Client: A tryptophan stands out on the patch of target that my nanobody covers. The target is a MerR family transcriptional regulator from Bacillota, possibly just one domain of it.

The target sequence is: MFLFDYHGSSDKGAVEMNRKEVQAWFPLRDEELQSFEQAGLYDHPKAENGLMEYDDKDIKRLSLLVTLTQIGMNMEDIKTYIGYERCDIDQKSKKVLLLKKHRQALLEKLHDQQKCIDCLDMLLYDLQGCCCKR

The starting nanobody is: QVQLQESGGGLVQPGGSLTLSCAASGYTSDFNPIGWFRQAPGKENEGVAAIFVSSGTTTYADSVKGRFTISRDNAKDTVYLRMNSLKPEDTAIYYCASLVIDRVTGDIKRYWGQGTQVTVSS

Computed backbone of the complex, before any changes:
Amino acid sequence: MFLFDYHGSSDKGAVEMNRKEVQAWFPLRDEELQSFEQAGLYDHPKAENGLMEYDDKDIKRLSLLVTLTQIGMNMEDIKTYIGYERCDIDQKSKKVLLLKKHRQALLEKLHDQQKCIDCLDMLLYDLQGCCCKR
Amino acid sequence: QVQLQESGGGLVQPGGSLTLSCAASGYTSDFNPIGWFRQAPGKENEGVAAIFVSSGTTTYADSVKGRFTISRDNAKDTVYLRMNSLKPEDTAIYYCASLVIDRVTGDIKRYWGQGTQVTVSS
Repeated sequence: MFLFDYHGSSDKGAVEMNRKEVQAWFPLRDEELQSFEQAGLYDHPKAENGLMEYDDKDIKRLSLLVTLTQIGMNMEDIKTYIGYERCDIDQKSKKVLLLKKHRQALLEKLHDQQKCIDCLDMLLYDLQGCCCKR
Repeated sequence: QVQLQESGGGLVQPGGSLTLSCAASGYTSDFNPIGWFRQAPGKENEGVAAIFVSSGTTTYADSVKGRFTISRDNAKDTVYLRMNSLKPEDTAIYYCASLVIDRVTGDIKRYWGQGTQVTVSS
């Protein structure tokens, strides 16, 4: 079984990844990766031939950045959140406040979608309602 | 820990469709992408499509956008690659792969399946 772990994917060994390798795993365009890099969102970025190389800490940070993007944070809010992550003084309450802001925005979108479903249900009921009464 | 097994490869005519399956065991979902890579004859491995398991967000290589769809079973044991409008250049061995962040150490580990052959013959 372990003998069939092919040699090209060292279990211990993926120390650094280039941008192409990162994009093979993460749903990010060149523009988005570049914007994260230019925004200085990595603690100790390392360049090789002018292009960023991603170590395990960078990949872990990138995974967080993808999550924040997916919940709807724009770049300004992402920078703010990462600033709180980096601060030596615990900024837990500020992180919670920012996350609650986005949670509320998501709830509002959910309520809007429910209203759309309610409208759809009303139309369906009118079309499929009791044929004895209209 | 993580074990990946591909299935669904085969021979198909240009313009045809094929769906690959990847059965994953021992997989942990948080912040872990799982996806498909391929190696064509005489070429290096290239990423094809990946899905970010927790959110369902996907990425695709430019060469397959609009033709391939990656998806995940609600039970989260299986990842699919639905391939439409197949071209001869899609001929390759397709590998399921996962990038796993160890929650204790923070180490990143890569897991690969054995591969399944897809041949698009004119």

How do they meet?

Consultant: Every structure and every shift in binding here comes from computation, not experiment. Numbering runs straight along each chain, with no antibody scheme. Your tryptophan is W25, in a target helix, surrounded by the binder's P33, F37, A50, A97 and L99. In CDR2, F52 lies against target F26, P27 and V66, and S55 hydrogen-bonds to target Q70. In CDR3, I108 rests on target D56 and I59.

Client: In the first round, is L99H+I108R predicted to strengthen the binder's hold on the target?

Consultant: No, predicted binding gets weaker, so the starting design remains the parent, the best design so far. L99 covers target W25 and F26, while I108 meets target D56 and I59. The variant cannot be placed reliably, so its contacts are unknown. Putting polar groups where hydrocarbon meets largely nonpolar surface may be the cost, but either edit could be responsible.

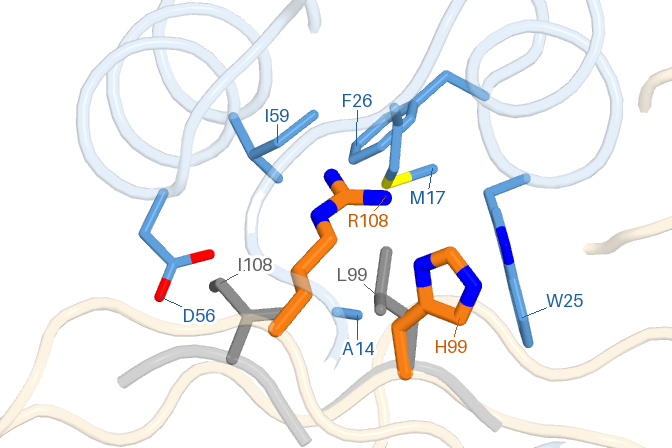
L99H+I108R overlaid on the parent's pose, with old side chains gray, new ones orange and target residues, including W25, F26, D56 and I59, blue. Dashes in these pictures mark polar contacts in a single prediction; the discussion ignores those that don't recur across predictions.

Client: I need a short answer for my report: what is the expected effect of L99I+R110M?

Consultant: It is expected to diminish binding, and the parent stays. Binder R110, in CDR3, only grazes target D11 and M17 at this stage. Isoleucine branches closer to the backbone than leucine and might fit less well against target W25 and F26. With paired edits and no dependable model of the complex, that is only a guess.

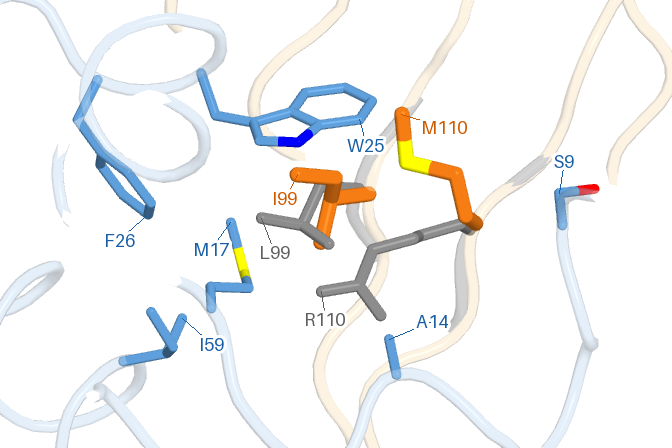
L99I+R110M overlaid on the parent's pose, near target M17, W25, F26 and I59.

Client: Is the D30G+F52I variant predicted to bind less well than the parent?

Consultant: No, it is predicted to bind far better, and it becomes the parent. Binder position 30, in CDR1, has no lasting target contact before or after. I52 keeps the contact with target P27 but gives up F26 and V66, while binder P33 now reaches target F26. A smaller side chain may let the loops settle more closely, or glycine may allow CDR1 a better backbone shape. Neither edit can take the credit alone.

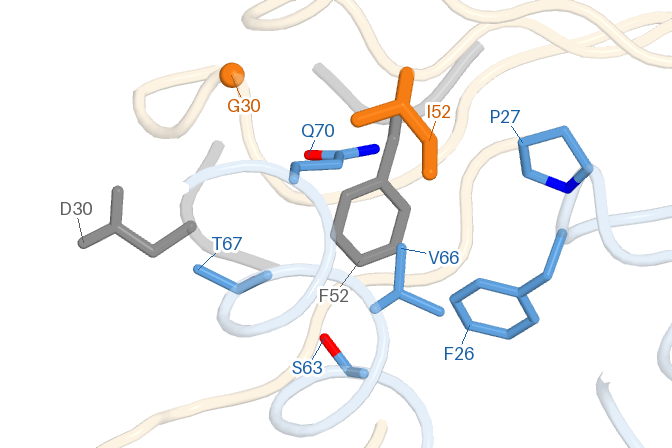
D30G+F52I, with target F26, P27, V66 and their neighbours.

Client: Does T58Y+R110Y impair predicted binding?

Consultant: Yes, predicted binding is severely impaired, and both edits are dropped. Binder T58 only skims target P27, but in this parent R110 lies against target F4 and V15 and forms a salt bridge with target D56. Tyrosine cannot supply that positive charge. This is a plausible cause, though the variant's placement is uncertain and T58Y may contribute.

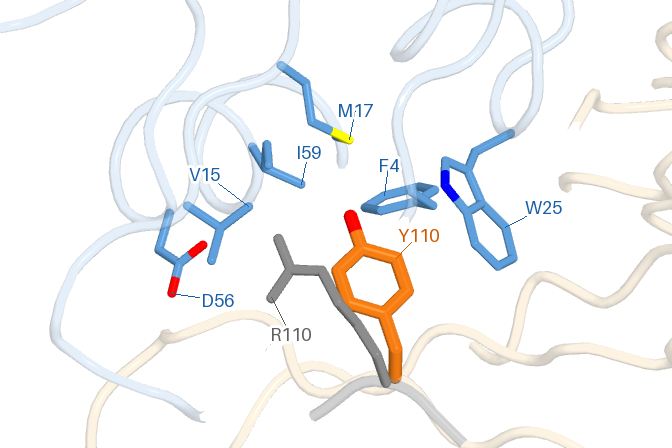
R110Y overlaid on the parent's pose, among target F4, V15, M17 and D56.

Client: Does T57V+G106R tighten the modelled hold on the target?

Consultant: No, modelled binding weakens, so the parent is kept. Valine at binder position 57 touches target P27 as threonine does, though it lacks the hydroxyl. Binder position 106 goes from brushing target K60 to making a backbone hydrogen bond with it. These contacts don't explain the loss; placing a positive charge near a lysine is one possibility.

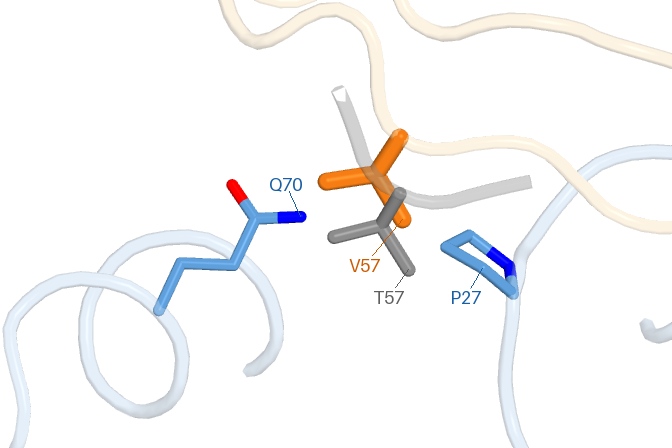
T57V beside target P27 and Q70.

Client: Briefly, what effect is R103K expected to have?

Consultant: Essentially none is expected, and the parent keeps R103. This CDR3 arginine has only marginal contact with target K60, and lysine finds no steady partner. Binder F31 trades target T67 for F26, S63 and V66, while binder T59 loses target F26. Keeping the charge at a lightly engaged position seems to be tolerated.

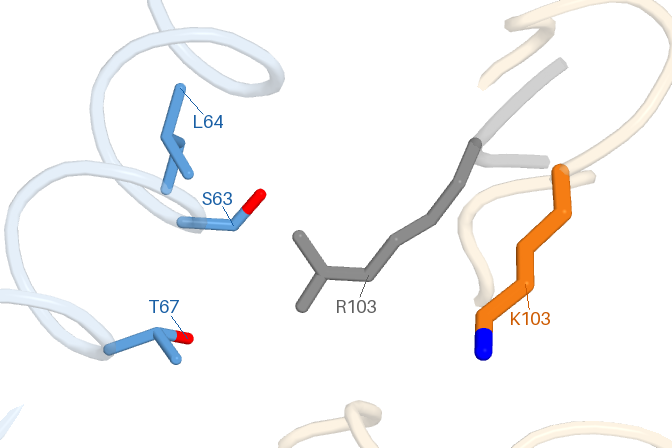
R103K with target S63, L64 and T67.

Client: Does the I108V variant bind less well than the parent in the predictions?

Consultant: No, it is predicted to bind better, and it is the new parent. Valine, one carbon smaller, still sits on target D56 and I59. Elsewhere, binder F31 loses target T67 and binder R110 loses target F4. The gain belongs to this single edit, although the contacts don't account for it. Perhaps the shorter side chain fits more easily against the helix.

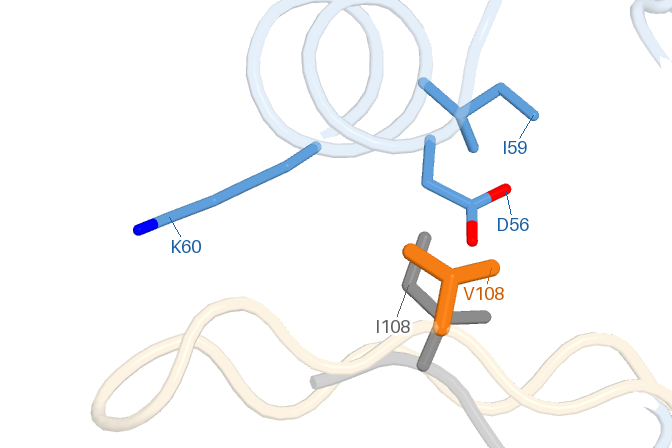
I108V next to target D56, I59 and K60.

Client: Is T57Q computed to impair binding?

Consultant: No, computed binding is left about as it was, and the edit is not carried forward. In this parent, T57 touches target P27 and hydrogen-bonds to target Q70. Glutamine does both and also leans on Q70. Binder T59 gains a hydrogen bond to the backbone of target Q23, but binder S55 exchanges its hydrogen bond to Q70 for simple packing. The gains and losses may cancel.

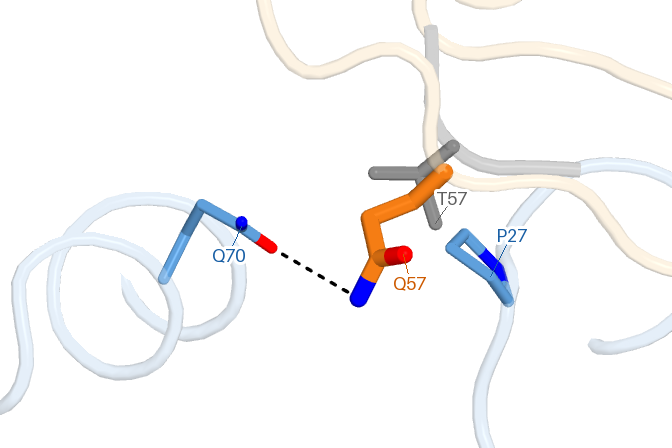
T57Q with target P27 and Q70.

Client: Should we expect F31Q+G106T to strengthen binding?

Consultant: No, expect weaker binding, so the parent stands. Both binder positions stay on the fringe: Q31 brushes target S63 as well as T67, and T106, like glycine, hardly reaches target K60. Binder L99, V108 and R110 pick up contacts with target M17, V15 and W25 respectively, but R110 loses its salt bridge to target D56. That loss may outweigh the added packing, though it can't be traced to either edit.

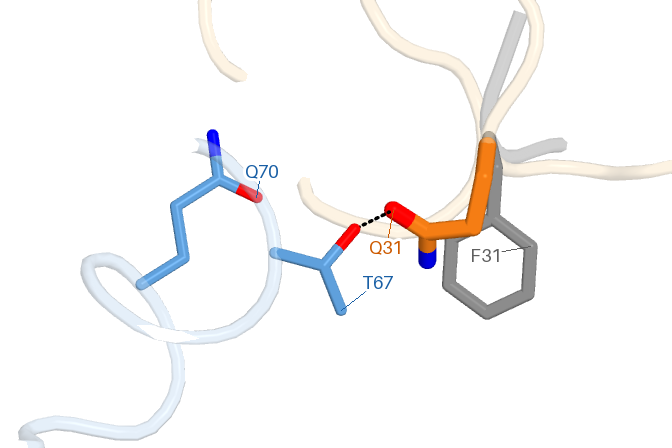
F31Q near target T67 and Q70.

Client: What should my report give as the expected effect of A50R?

Consultant: It is expected to diminish binding greatly, and A50 stays. This CDR2 alanine sits directly against target W25. No trustworthy arrangement emerges for the variant, but the likely reason is that a long, charged side chain cannot fit where a methyl group meets the indole ring.

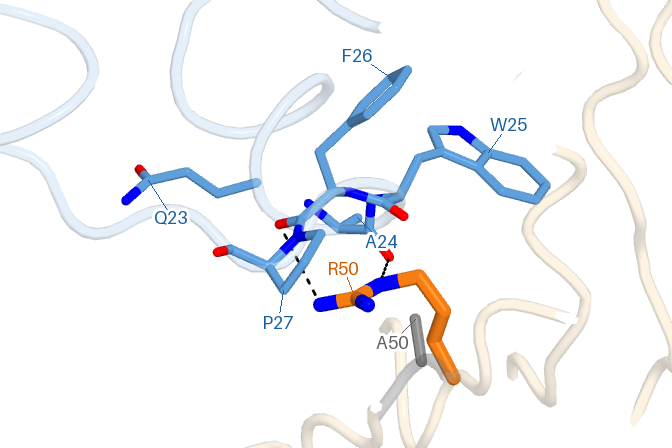
A50R with target Q23, A24, W25, F26 and P27.

Client: Is P33L+T57A modelled as binding less well than the parent?

Consultant: No, it is modelled as binding better, and it takes over as parent. L33, in CDR1, touches target W25 and F26, as proline does. A57 stays on target P27 but cannot hydrogen-bond to target Q70, and binder I101 gains contact with target S63. Leucine may cover the aromatic pair more fully, though the edits aren't separated. The threonine's hydrogen bond appears dispensable in this combination.

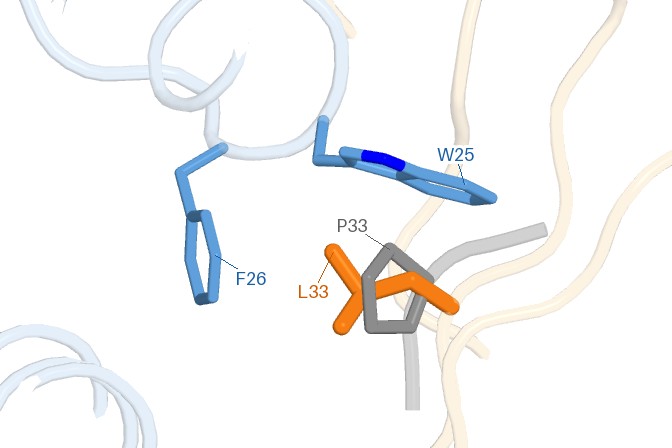
P33L beside target W25 and F26.

Client: Does I52Y+R110G impair binding, as predicted?

Consultant: Yes, predicted binding falls sharply, and neither edit is kept. Y52 leaves target P27 for F26, S63 and V66, and hydrogen-bonds to the S63 backbone. G110 loses the arginine's contact with target V15 and its salt bridge to target D56, and merely grazes target Y6. Binder I101 also loses target S63, and binder R103 loses hydrogen bonds to target T67 and the S63 backbone. Tyrosine may displace CDR3 from that helix, glycine may remove its anchor, or both.

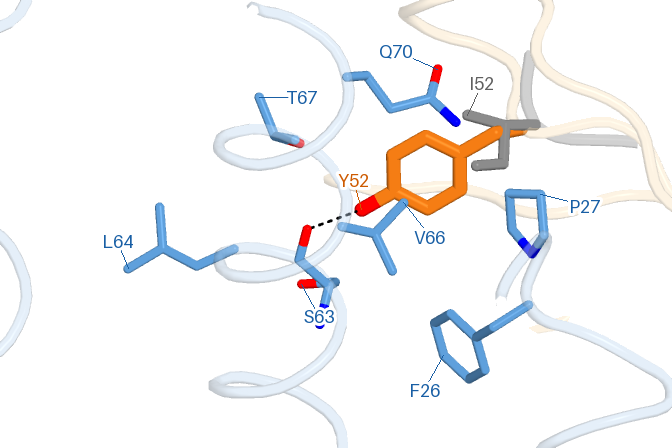
I52Y among target F26, P27, S63 and V66.

Client: Does A97W give a stronger computed hold on the target?

Consultant: No, computed binding is much weaker, so the parent keeps A97. This CDR3 alanine touches target W25. Tryptophan touches it too and reaches target L3, but the whole binder shifts. Binder L99 moves from target W25 to I59, binder T59 moves from target P27 to W25, and binder F37 loses target A24, although binder F31 gains target F26. The extra bulk seems to pry apart the pocket around W25.

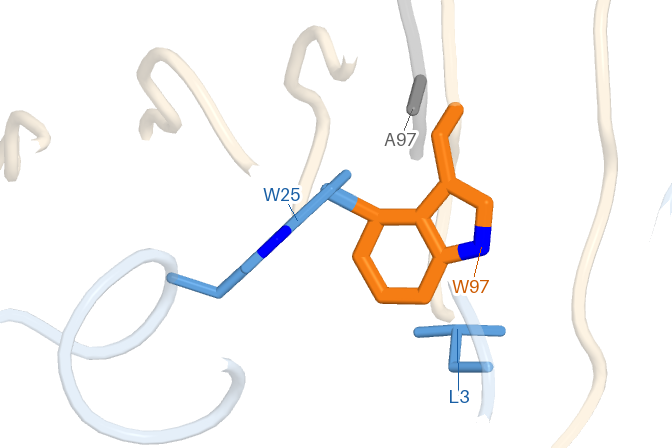
A97W with target L3 and W25.

Client: What is D102N expected to do to binding?

Consultant: It is expected to have no real effect, and the parent is unchanged. Neither aspartate nor asparagine at this CDR3 position keeps any contact with the target, which probably explains why removing the charge matters so little.

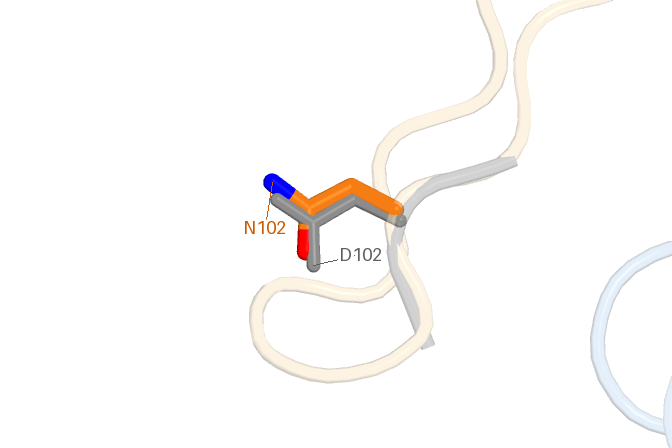
D102N, with no target residue close enough to be drawn.

Client: Would the I101H+R110M variant be predicted to bind less well than the parent?

Consultant: Yes, far less well by prediction, so it is set aside. In the parent, I101 lies along target I59, K60 and S63, while R110 touches target V15 and pairs with target D56. The variant has no reliable placement. Methionine cannot form the salt bridge, and histidine may suit the helix surface less than isoleucine does, but their shares of the loss are unknown.

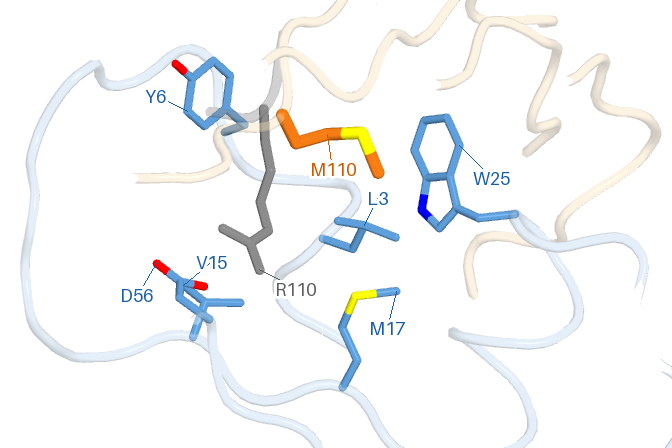
R110M overlaid on the parent's pose, near target V15, M17, W25 and D56.

Client: Which design comes out best overall?

Consultant: The one carrying D30G+P33L+F52I+T57A+I108V. It is predicted to bind far better than the start, and its interface is modelled with confidence.

Its sequence is: QVQLQESGGGLVQPGGSLTLSCAASGYTSGFNLIGWFRQAPGKENEGVAAIIVSSGATTYADSVKGRFTISRDNAKDTVYLRMNSLKPEDTAIYYCASLVIDRVTGDVKRYWGQGTQVTVSS

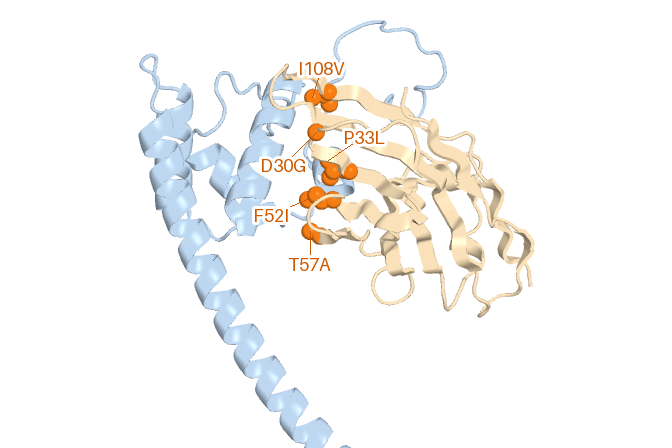
The whole final complex, with the target pale blue, the binder pale orange and the side chains that differ from the start as orange spheres.

Client: So what does this target want from a binder?

Consultant: The predictions favor a nonpolar pocket around target W25 and F26, lined by binder L33, F37 and L99, with small residues at 50 and 97. Arginine at 50 or tryptophan at 97 is enough alone for a large predicted loss. Over target P27 they favor the binder's compact I52 and A57, though each arrives with another edit, and position 57 also tolerates glutamine. Binder S55 hydrogen-bonds to target Q70, and framework residues Q39, N45, Y95 and W112 gather around target F4.

In CDR3, the favored design sets I101 and V108 against the helical stretch from target D56 to S63, with valine preferred to isoleucine at 108. Binder R103 ends up hydrogen-bonding to target K60, S63 and T67, although lysine is tolerated in an earlier parent. Keeping binder R110 opposite target D56 looks prudent: every variant replacing it is predicted to bind worse, albeit always with a second edit. The predictions argue against crowding W25, against putting polar side chains at the nonpolar CDR3 contacts, and against assuming that an added contact or hydrogen bond means a better design.